# Interface changes in a nanobody designed against a Rap1a immunity protein domain-containing protein

The target is a Rap1a immunity protein domain-containing protein, of which the sequence here may represent one domain. The site approached by the binder, a nanobody (VHH), comprises a helical face and an adjoining loop.

Target sequence: MKKLILTFCLLFNSCLILASNSELEILINRHVLTYGDYLKLYNSGNKSYQNIAISNLKGVMDGVSMTAAKAAVNYNTKLFCIPDNVTISDKDAMKLMENYVLSFPQHLREKRLDVNLSTTYIFALDFRYPCNK

Starting nanobody: QVQLQESGGGLVQAGGSLRLSCAASAALYNGLFVGWYRQAPGKERAAAAAAYSDGSIYAADSVKGRFTISRDNAKNTVYLQMNSLKPEDTAVYYCAAALSSGGQRIYWGQGTQVTVSS

A model of the two together, with the target as the first chain:
């Protein structure tokens, strides 16, 4: 039931990841979120939990951006090949991660929900903006 | 609206000093870094020195101890004090910066020529 629902939601790109209230209470106390944890908090219907999810994502995005800037400055190295006219918002980051997960064969997508939010974001950037074609 | 303006380039004898200035928009000044890249004839553009948003400093090994980067927060301006200049420092110097959000795009000034004669 839950596996089929999650697969259906990812296929149609409009479904919410559902969690019980007791599961959500555990997630708000977690120090490191998975992508699945992020989706459950973001789609909970609770504004405070959604804000926790957004704050976590923004922290990941800031750390990645500073790391990429340091690579460019200190080592003359691009970690991602993002075009000069592209700016990535938190909503853009959500779409990047969603498209990355959807690129997996359907039977592997649920396992992506157990991957850390930071790992999912970094590999979503690599998937969308590779430096090698 | 988003811009970087360099000044202070010129011709100087070896062993001399020069100070470059980069006036930045508020958005770029408060971004991830503001610093200086240089491109010598026939070479790729590379970072010489940069100031990060937390105040930490990068300097390439070739310029450590000779180049000093500093800020004037009231003017959104970054300075590069270049001392003990060598002919090898001859290059076009570009102010460079990146915004704090959304990407790793580097914004560039138009460049200022620094020529060090022997």
């Amino acid at each position: 039931m839950k596996k089929l629902i999650l697969t259906f939601c990812l296929l149609f790109n409009s479904c919410l990841i559902l969690a019980s209230n007791s599961e959500l209470e555990i997630l708000i106390n977690r120090h490191v979120l998975t992508y699945g944890d992020y989706l459950k908090l973001y789609n909970s219907g609770n504004k405070s939990y959604q804000n926790i999810a957004i704050s976590n994502l923004k922290g990941v995005m800031d750390g990645v951006s500073m790391t990429a800037a340091k690579a460019a400055v200190n080592y003359n190295t691009k970690l991602f090949c993002i075009p000069d006219n592209v700016t990535i918002s938190d909503k853009d980051a959500m779409k990047l991660m969603e498209n990355y997960v959807l690129s997996f064969p359907q039977h592997l997508r649920e396992k992506r929900l157990d991957v850390n939010l930071s790992t999912t974001y970094i590999f979503a950037l690599d998937f969308r903006y590779p430096c090698n074609k | 609206q988003v811009q970087l303006q360099e000044s202070g380039g010129g011709l100087v004898q070896a062993g001399g000093s020069l100070r470059l200035s980069c006036a930045a928009s508020a958005a770029l000044y408060n971004g991830l870094f503001v610093g200086w890249y240089r491109q010598a004839p026939g070479k790729e553009r590379a970072a010489a020195a940069a100031a990060y948003s937390d105040g930490s400093i990068y300097a390439a090994d070739s310029v450590k101890g000779r180049f000093t980067i500093s800020r004037d927060n009231a003017k959104n301006t970054v300075y590069l004090q270049m001392n003990s200049l060598k002919p090898e420092d001859t290059a076009v110097y570009y102010c460079a910066a990146a915004l704090s959000s959304g990407g790793q795009r580097i914004y560039w000034g138009q460049g200022t020529q620094v020529t060090v004669s022997s």

Residues are numbered sequentially along each chain, not by an antibody scheme. Initially, nanobody CDR1, CDR2 and framework Ala47 cover the target helix between Ser65 and Asn74, while CDR3 reaches target Ala68, Ile82 and Asp84. All structures and effects on binding are computed predictions, not measurements. Each mutant is built from and compared with the reference, the best design so far, beginning with the starting nanobody.

## p.Leu32Thr/p.Tyr58Phe/p.Gln104Leu

Relative to the reference, p.Leu32Thr/p.Tyr58Phe/p.Gln104Leu makes the predicted interaction stronger. In CDR1, Thr32 keeps target Met66 but loses Ser65. In CDR2, Phe58 rests against target Val73 and Asn74, as tyrosine does. In CDR3, Leu104 keeps target Ala68 and exchanges Ile82 for Ala69, plausibly suiting these nonpolar alanines better than glutamine. The individual effects are unresolved, and all three changes carry forward.

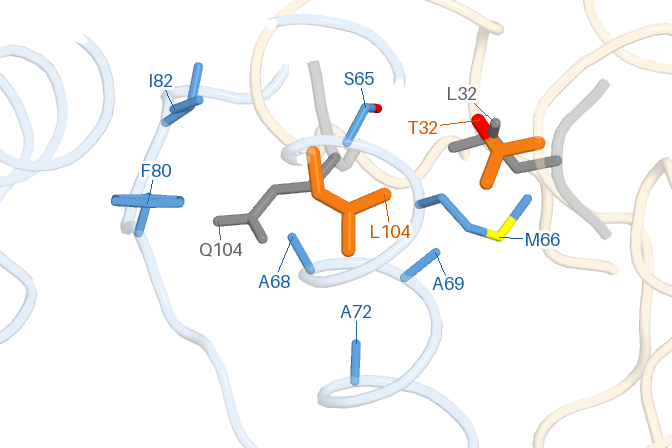
p.Gln104Leu and p.Leu32Thr near target Ser65, Met66, Ala68 and Ala69, with old side chains gray, new ones orange and target residues blue. Here and below, any dashes link polar atoms that lie close in one sampled model; the description keeps to bonds found in a majority of the models.

## p.Ser100Gly/p.Leu104Gln

Predicted binding after p.Ser100Gly/p.Leu104Gln is weaker. In the reference CDR3, Ser100 only grazes target Asp62, while Leu104 covers target Ala68 and Ala69. The mutant cannot be placed reliably, perhaps because glycine loosens the loop or glutamine gives up nonpolar packing. The reference stands.

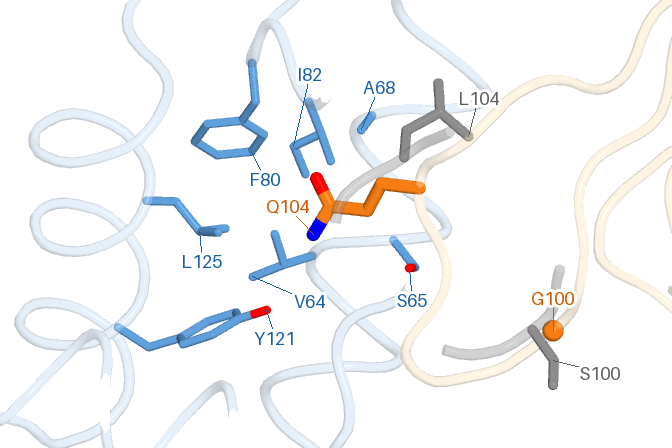
p.Leu104Gln and p.Ser100Gly with target Ser65, Ala68 and Ile82.

## p.Tyr52Phe

The model suggests that p.Tyr52Phe leaves affinity lower than before. This CDR2 ring still lies against target Met66, Ala69, Lys70 and Val73, but without its hydroxyl it loses the hydrogen bond to target Asn74. That bond therefore appears useful, and tyrosine stays.

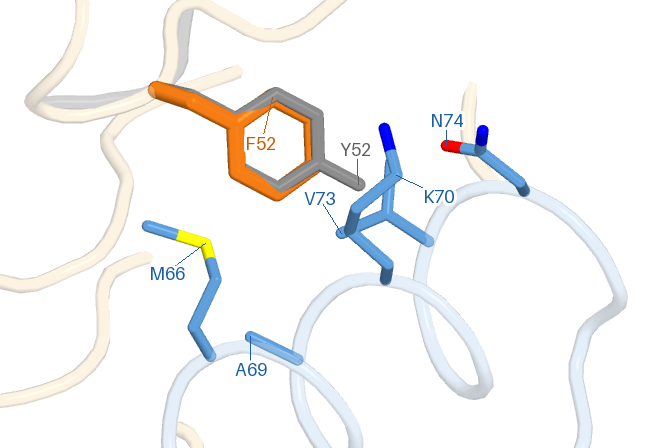
p.Tyr52Phe with target Met66, Lys70, Val73 and Asn74.

## p.Tyr52Arg/p.Phe58Ala

Compared with the reference, p.Tyr52Arg/p.Phe58Ala weakens the modelled interaction. Two CDR2 rings that meet target Val73 and Asn74 give way to a flexible cation and a methyl group. No dependable binding geometry emerges, possibly for lack of aromatic packing, and neither change is kept.

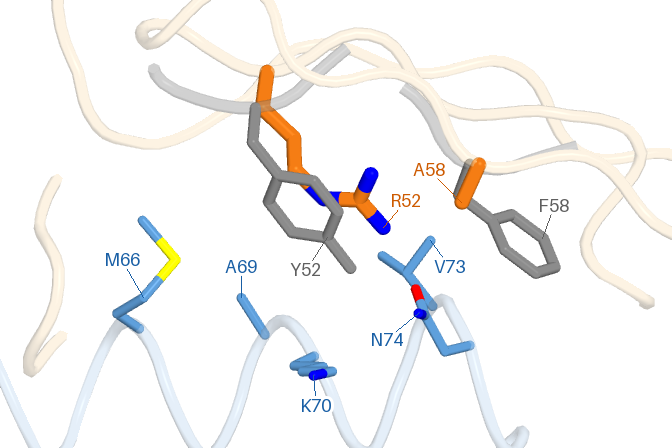
p.Tyr52Arg/p.Phe58Ala overlaid on the reference pose, with target Met66, Val73 and Asn74.

## p.Phe58Leu

Binding after p.Phe58Leu is predicted to be much weaker. Nanobody Phe58 lies against target Val73 and Asn74, whereas leucine leaves the complex uncertain. Hydrophobicity alone thus seems insufficient here, and a broad, flat ring may be needed. Phenylalanine is retained.

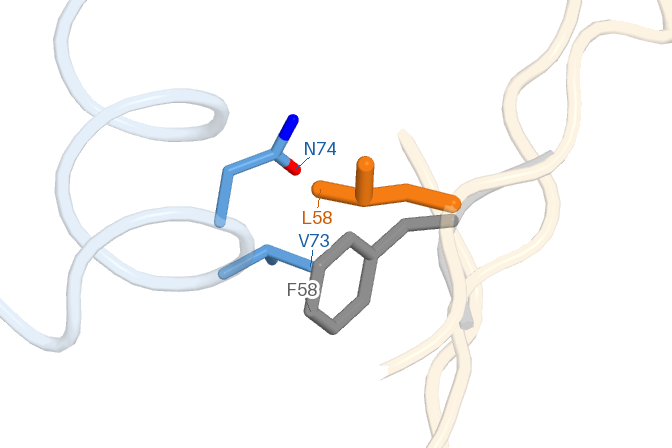
p.Phe58Leu overlaid on the reference pose, with target Val73 and Asn74.

## p.Thr32Leu/p.Ser53Arg

The model suggests that p.Thr32Leu/p.Ser53Arg raises affinity. Restored in CDR1, Leu32 reaches target Ser65 and Ala69 as well as Met66. In CDR2, Ser53 scarcely meets target Met66, whereas the long, cationic Arg53 forms a salt bridge with target Asp62. The backbone of nanobody Gly103 also gains a hydrogen bond to target Ser65. Packing and charge pairing may both contribute, and this mutant becomes the reference.

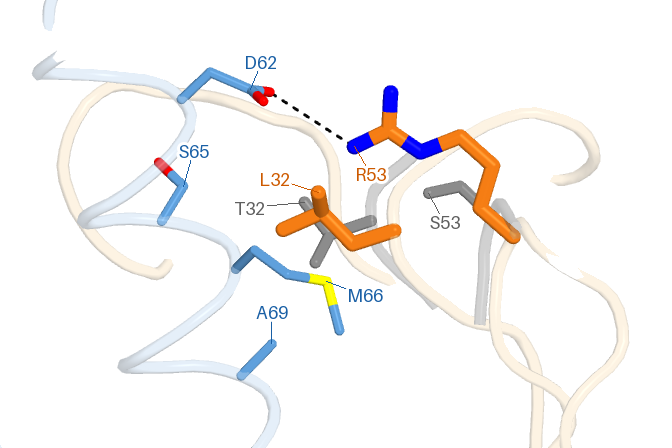
p.Thr32Leu/p.Ser53Arg with target Asp62, Ser65, Met66 and Ala69.

## p.Arg53Lys/p.Phe58Asn

Relative to the reference, p.Arg53Lys/p.Phe58Asn makes the predicted interaction far weaker. Lysine preserves the charge that pairs with target Asp62, but small, polar asparagine replaces the ring on target Val73 and Asn74. The mutant has no reliable placement and is dropped. Ring loss could suffice to explain this, so the effect of lysine remains unknown.

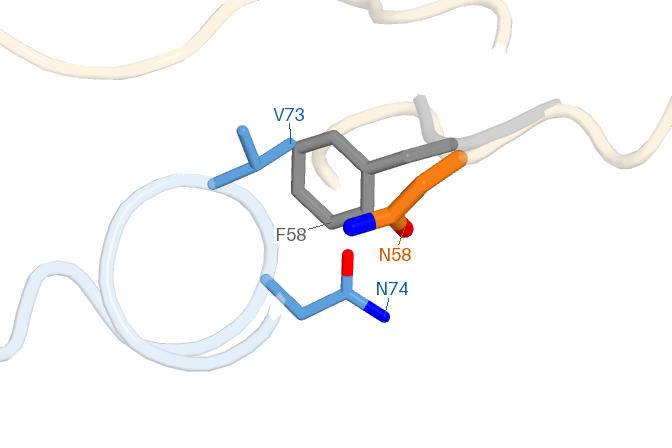
p.Phe58Asn superposed on the reference pose, with target Val73 and Asn74.

## p.Phe33Ser/p.Phe58Gln/p.Ser101Thr

Computed binding after p.Phe33Ser/p.Phe58Gln/p.Ser101Thr is much weaker. Polar residues replace two rings that share target Val73, one of which, CDR1 Phe33, also covers target Ala69. Threonine adds a branch where the CDR3 backbone bonds to target Ser65 and Ile88. Any of these could account for the poorly defined complex, and none is kept.

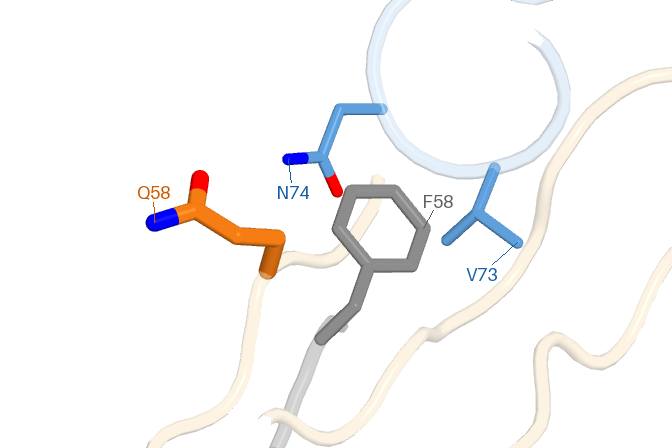
p.Phe58Gln with target Val73 and Asn74.

## p.Arg53Phe

The model suggests that p.Arg53Phe leaves affinity far lower than before. An uncharged ring cannot reproduce the salt bridge to target Asp62 and probably sits poorly beside a carboxylate. The nanobody finds no convincing orientation, and arginine stays.

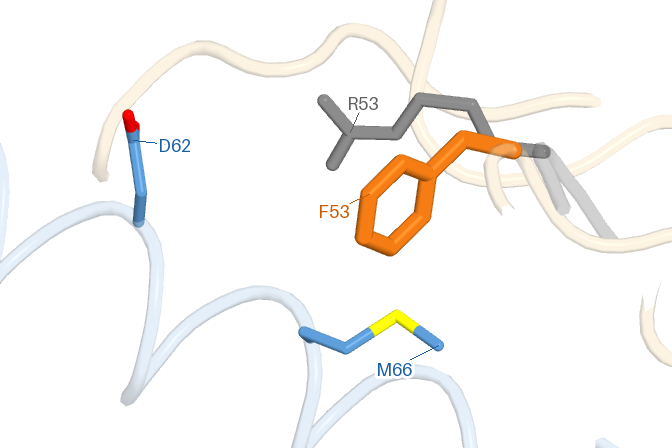
p.Arg53Phe with target Asp62 and Met66.

## p.Gly102Val/p.Leu104Trp

Against the reference, p.Gly102Val/p.Leu104Trp weakens the computed interaction. In CDR3, Val102 touches target Thr87 but lacks glycine's backbone hydrogen bonds to target Ser65 and Tyr121. Nanobody Trp104 leaves target Ala69 and spans Ser65, Ala68, Phe80, Ile82 and Ile88. Framework Tyr37 gains a hydrogen bond to the target Ala72 backbone, while nanobody Gly103 loses its bond to target Ser65. The added bulk apparently fails to repay the lost backbone bonds, and the reference stands.

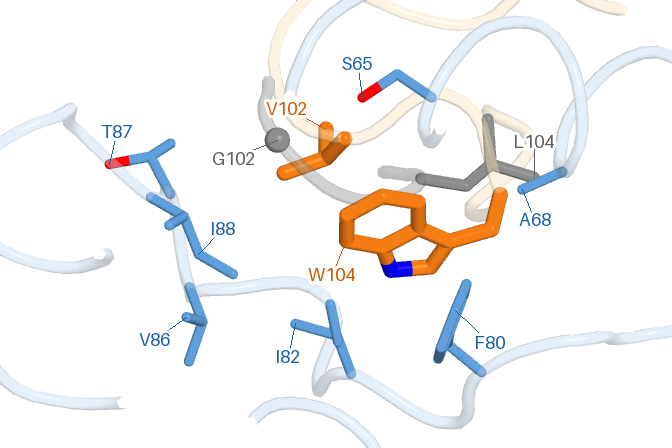
p.Leu104Trp and p.Gly102Val with target Ser65, Phe80, Ile82 and Thr87.

## p.Leu32Phe/p.Tyr52His/p.Ser101Ala

Binding after p.Leu32Phe/p.Tyr52His/p.Ser101Ala is expected to be far weaker. Phenylalanine may crowd target Ser65, Met66 and Ala69, and histidine may not reach target Asn74. Nanobody Ser101 bonds through its backbone, which alanine could in principle also do. Without a trustworthy structure the cause stays open, and the mutant is discarded.

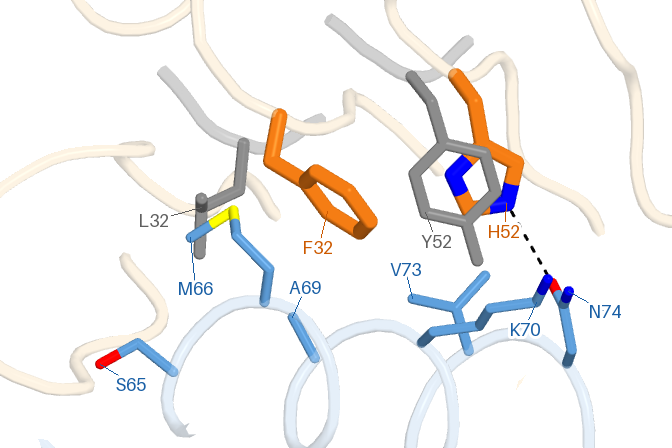
p.Leu32Phe and p.Tyr52His with target Ser65, Met66, Ala69 and Asn74.

## p.Ile106Arg

The model suggests that p.Ile106Arg lowers affinity. CDR3 Ile106 makes only marginal contact with target Ala72, whereas arginine brings a positive charge close to target Lys78. Repulsion plausibly outweighs a new backbone hydrogen bond between nanobody Gly102 and target Ile88. Isoleucine is retained.

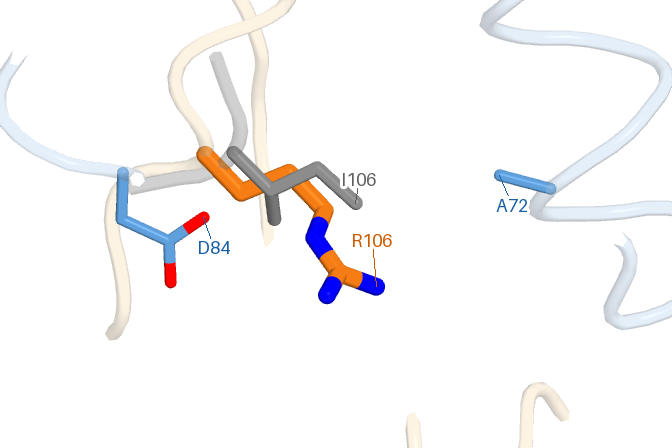
p.Ile106Arg with target Ala72 and Asp84.

## p.Tyr52Val

Relative to the reference, p.Tyr52Val makes the predicted interaction much weaker. Valine has neither the ring that covers target Met66 and Val73 nor the hydroxyl that bonds to Asn74, and the binding mode becomes uncertain. The penalty exceeds that of phenylalanine in an earlier reference, suggesting that the ring itself also matters. Tyrosine stays.

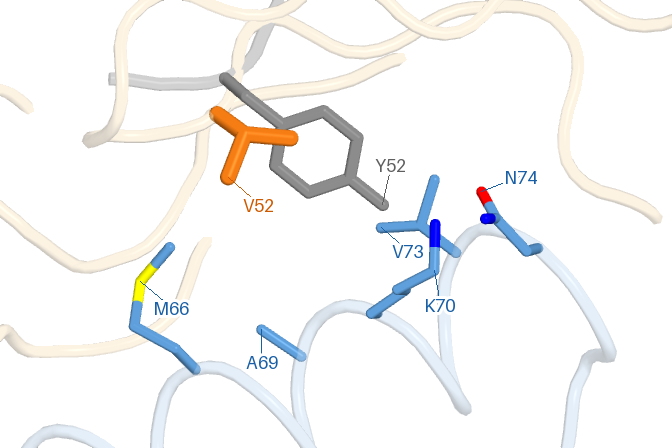
p.Tyr52Val with target Met66, Val73 and Asn74.

## p.Ser101Asn

Predicted binding after p.Ser101Asn is stronger. This CDR3 residue keeps its backbone pairing with target Ile88 and adds packing against Ile82, while giving up its bond to target Ser65. Nanobody Ser100 now bonds to that serine, and framework Tyr37 and Glu44 gain hydrogen bonds to the target Ala72 backbone and Asn76, respectively. The longer side chain may help the wider interface settle. This mutant becomes the reference.

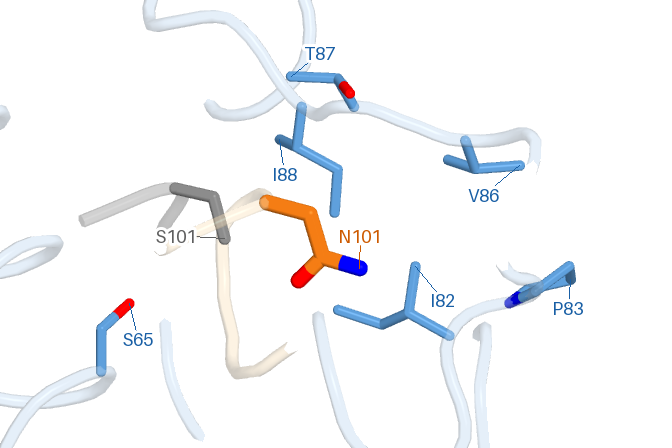
p.Ser101Asn with target Ser65, Ile82 and Ile88.

## p.Phe58Val/p.Gly103Leu

The model suggests that p.Phe58Val/p.Gly103Leu leaves affinity much lower. Valine removes the ring from target Val73 and Asn74, while leucine adds bulk where the CDR3 backbone bonds to target Ser65. Either could explain why no credible complex is found, and neither is kept.

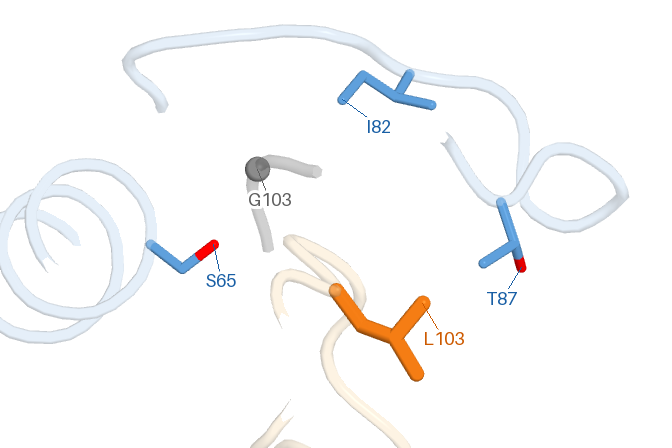
p.Gly103Leu overlaid on the reference pose, with target Ser65, Ile82 and Thr87.

## p.Tyr52Lys/p.Gly102Leu/p.Gly103Ala

Compared with the reference, p.Tyr52Lys/p.Gly102Leu/p.Gly103Ala greatly weakens the modelled interaction. Lysine replaces a ring lying against target Lys70, risking repulsion. The two CDR3 glycines bond through their backbones to target Tyr121 and Ser65, respectively, and side chains may hinder that approach. The mutant's placement is too uncertain to check either idea, and the reference stands.

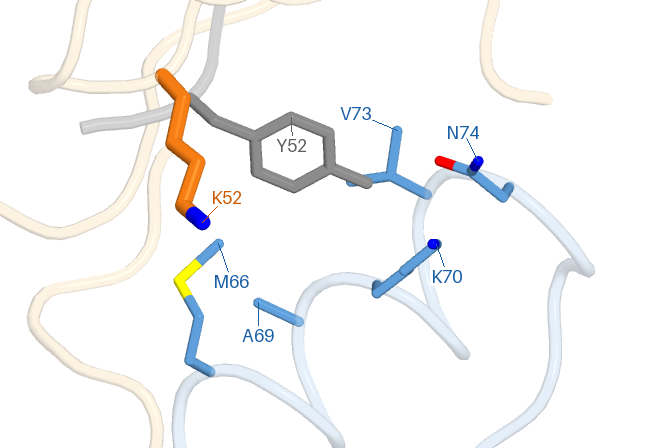
p.Tyr52Lys superposed on the reference pose, with target Met66, Lys70 and Asn74.

## p.Leu32Ala/p.Tyr52Pro/p.Leu104Arg

Computed binding after p.Leu32Ala/p.Tyr52Pro/p.Leu104Arg is far weaker. Alanine shortens the side chain covering target Met66, proline cannot supply tyrosine's bond to target Asn74, and arginine puts charge where leucine meets target Ala68 and Ala69. Together they probably undermine packing along the helix. No reliable arrangement results, and the mutant is dropped.

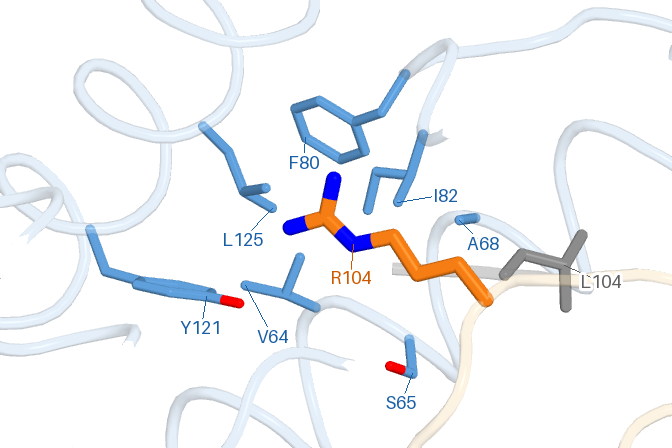
p.Leu104Arg overlaid on the reference pose, with target Ala68, Phe80 and Ile82.

## The final design: p.Ser53Arg/p.Tyr58Phe/p.Ser101Asn/p.Gln104Leu

The best design overall is the reference established by p.Ser101Asn. Its interface is confidently modelled, and its predicted binding is far stronger than that of the starting nanobody.

Final nanobody: QVQLQESGGGLVQAGGSLRLSCAASAALYNGLFVGWYRQAPGKERAAAAAAYRDGSIFAADSVKGRFTISRDNAKNTVYLQMNSLKPEDTAVYYCAAALSNGGLRIYWGQGTQVTVSS

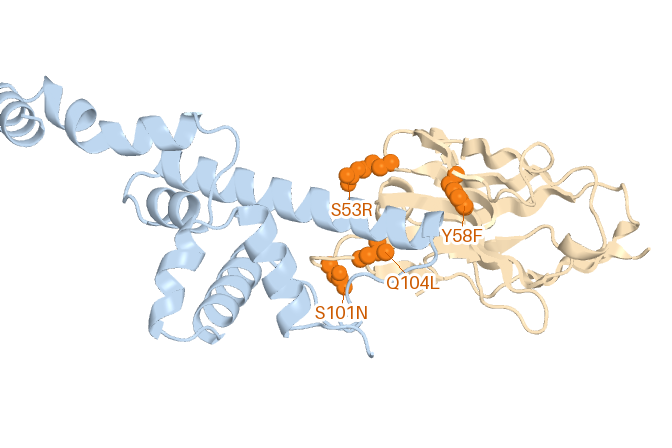
The whole final complex, with the target pale blue, the nanobody pale orange and side chains differing from the start as orange spheres.

Along the target helix, the predictions favor nonpolar cover from nanobody Leu32, Phe33 and Leu104, together with aromatic rings at positions 52 and 58 around target Val73. Single changes support tyrosine at 52, whose hydroxyl reaches target Asn74, phenylalanine over leucine at 58, and arginine at 53, opposite target Asp62. In CDR3, they favor Asn101 beside target Ile82. The favored design also retains glycines at 102 and 103 for backbone hydrogen bonding, and Arg105, never varied, forms a salt bridge with target Asp84.

The predictions disfavor removing either CDR2 ring, giving up the charge pair with target Asp62 and placing positive charge at nanobody position 106, near target Lys78. On the less direct evidence of combined changes, they also disfavor polar residues at nanobody position 104 and CDR3 bulk that costs backbone hydrogen bonds.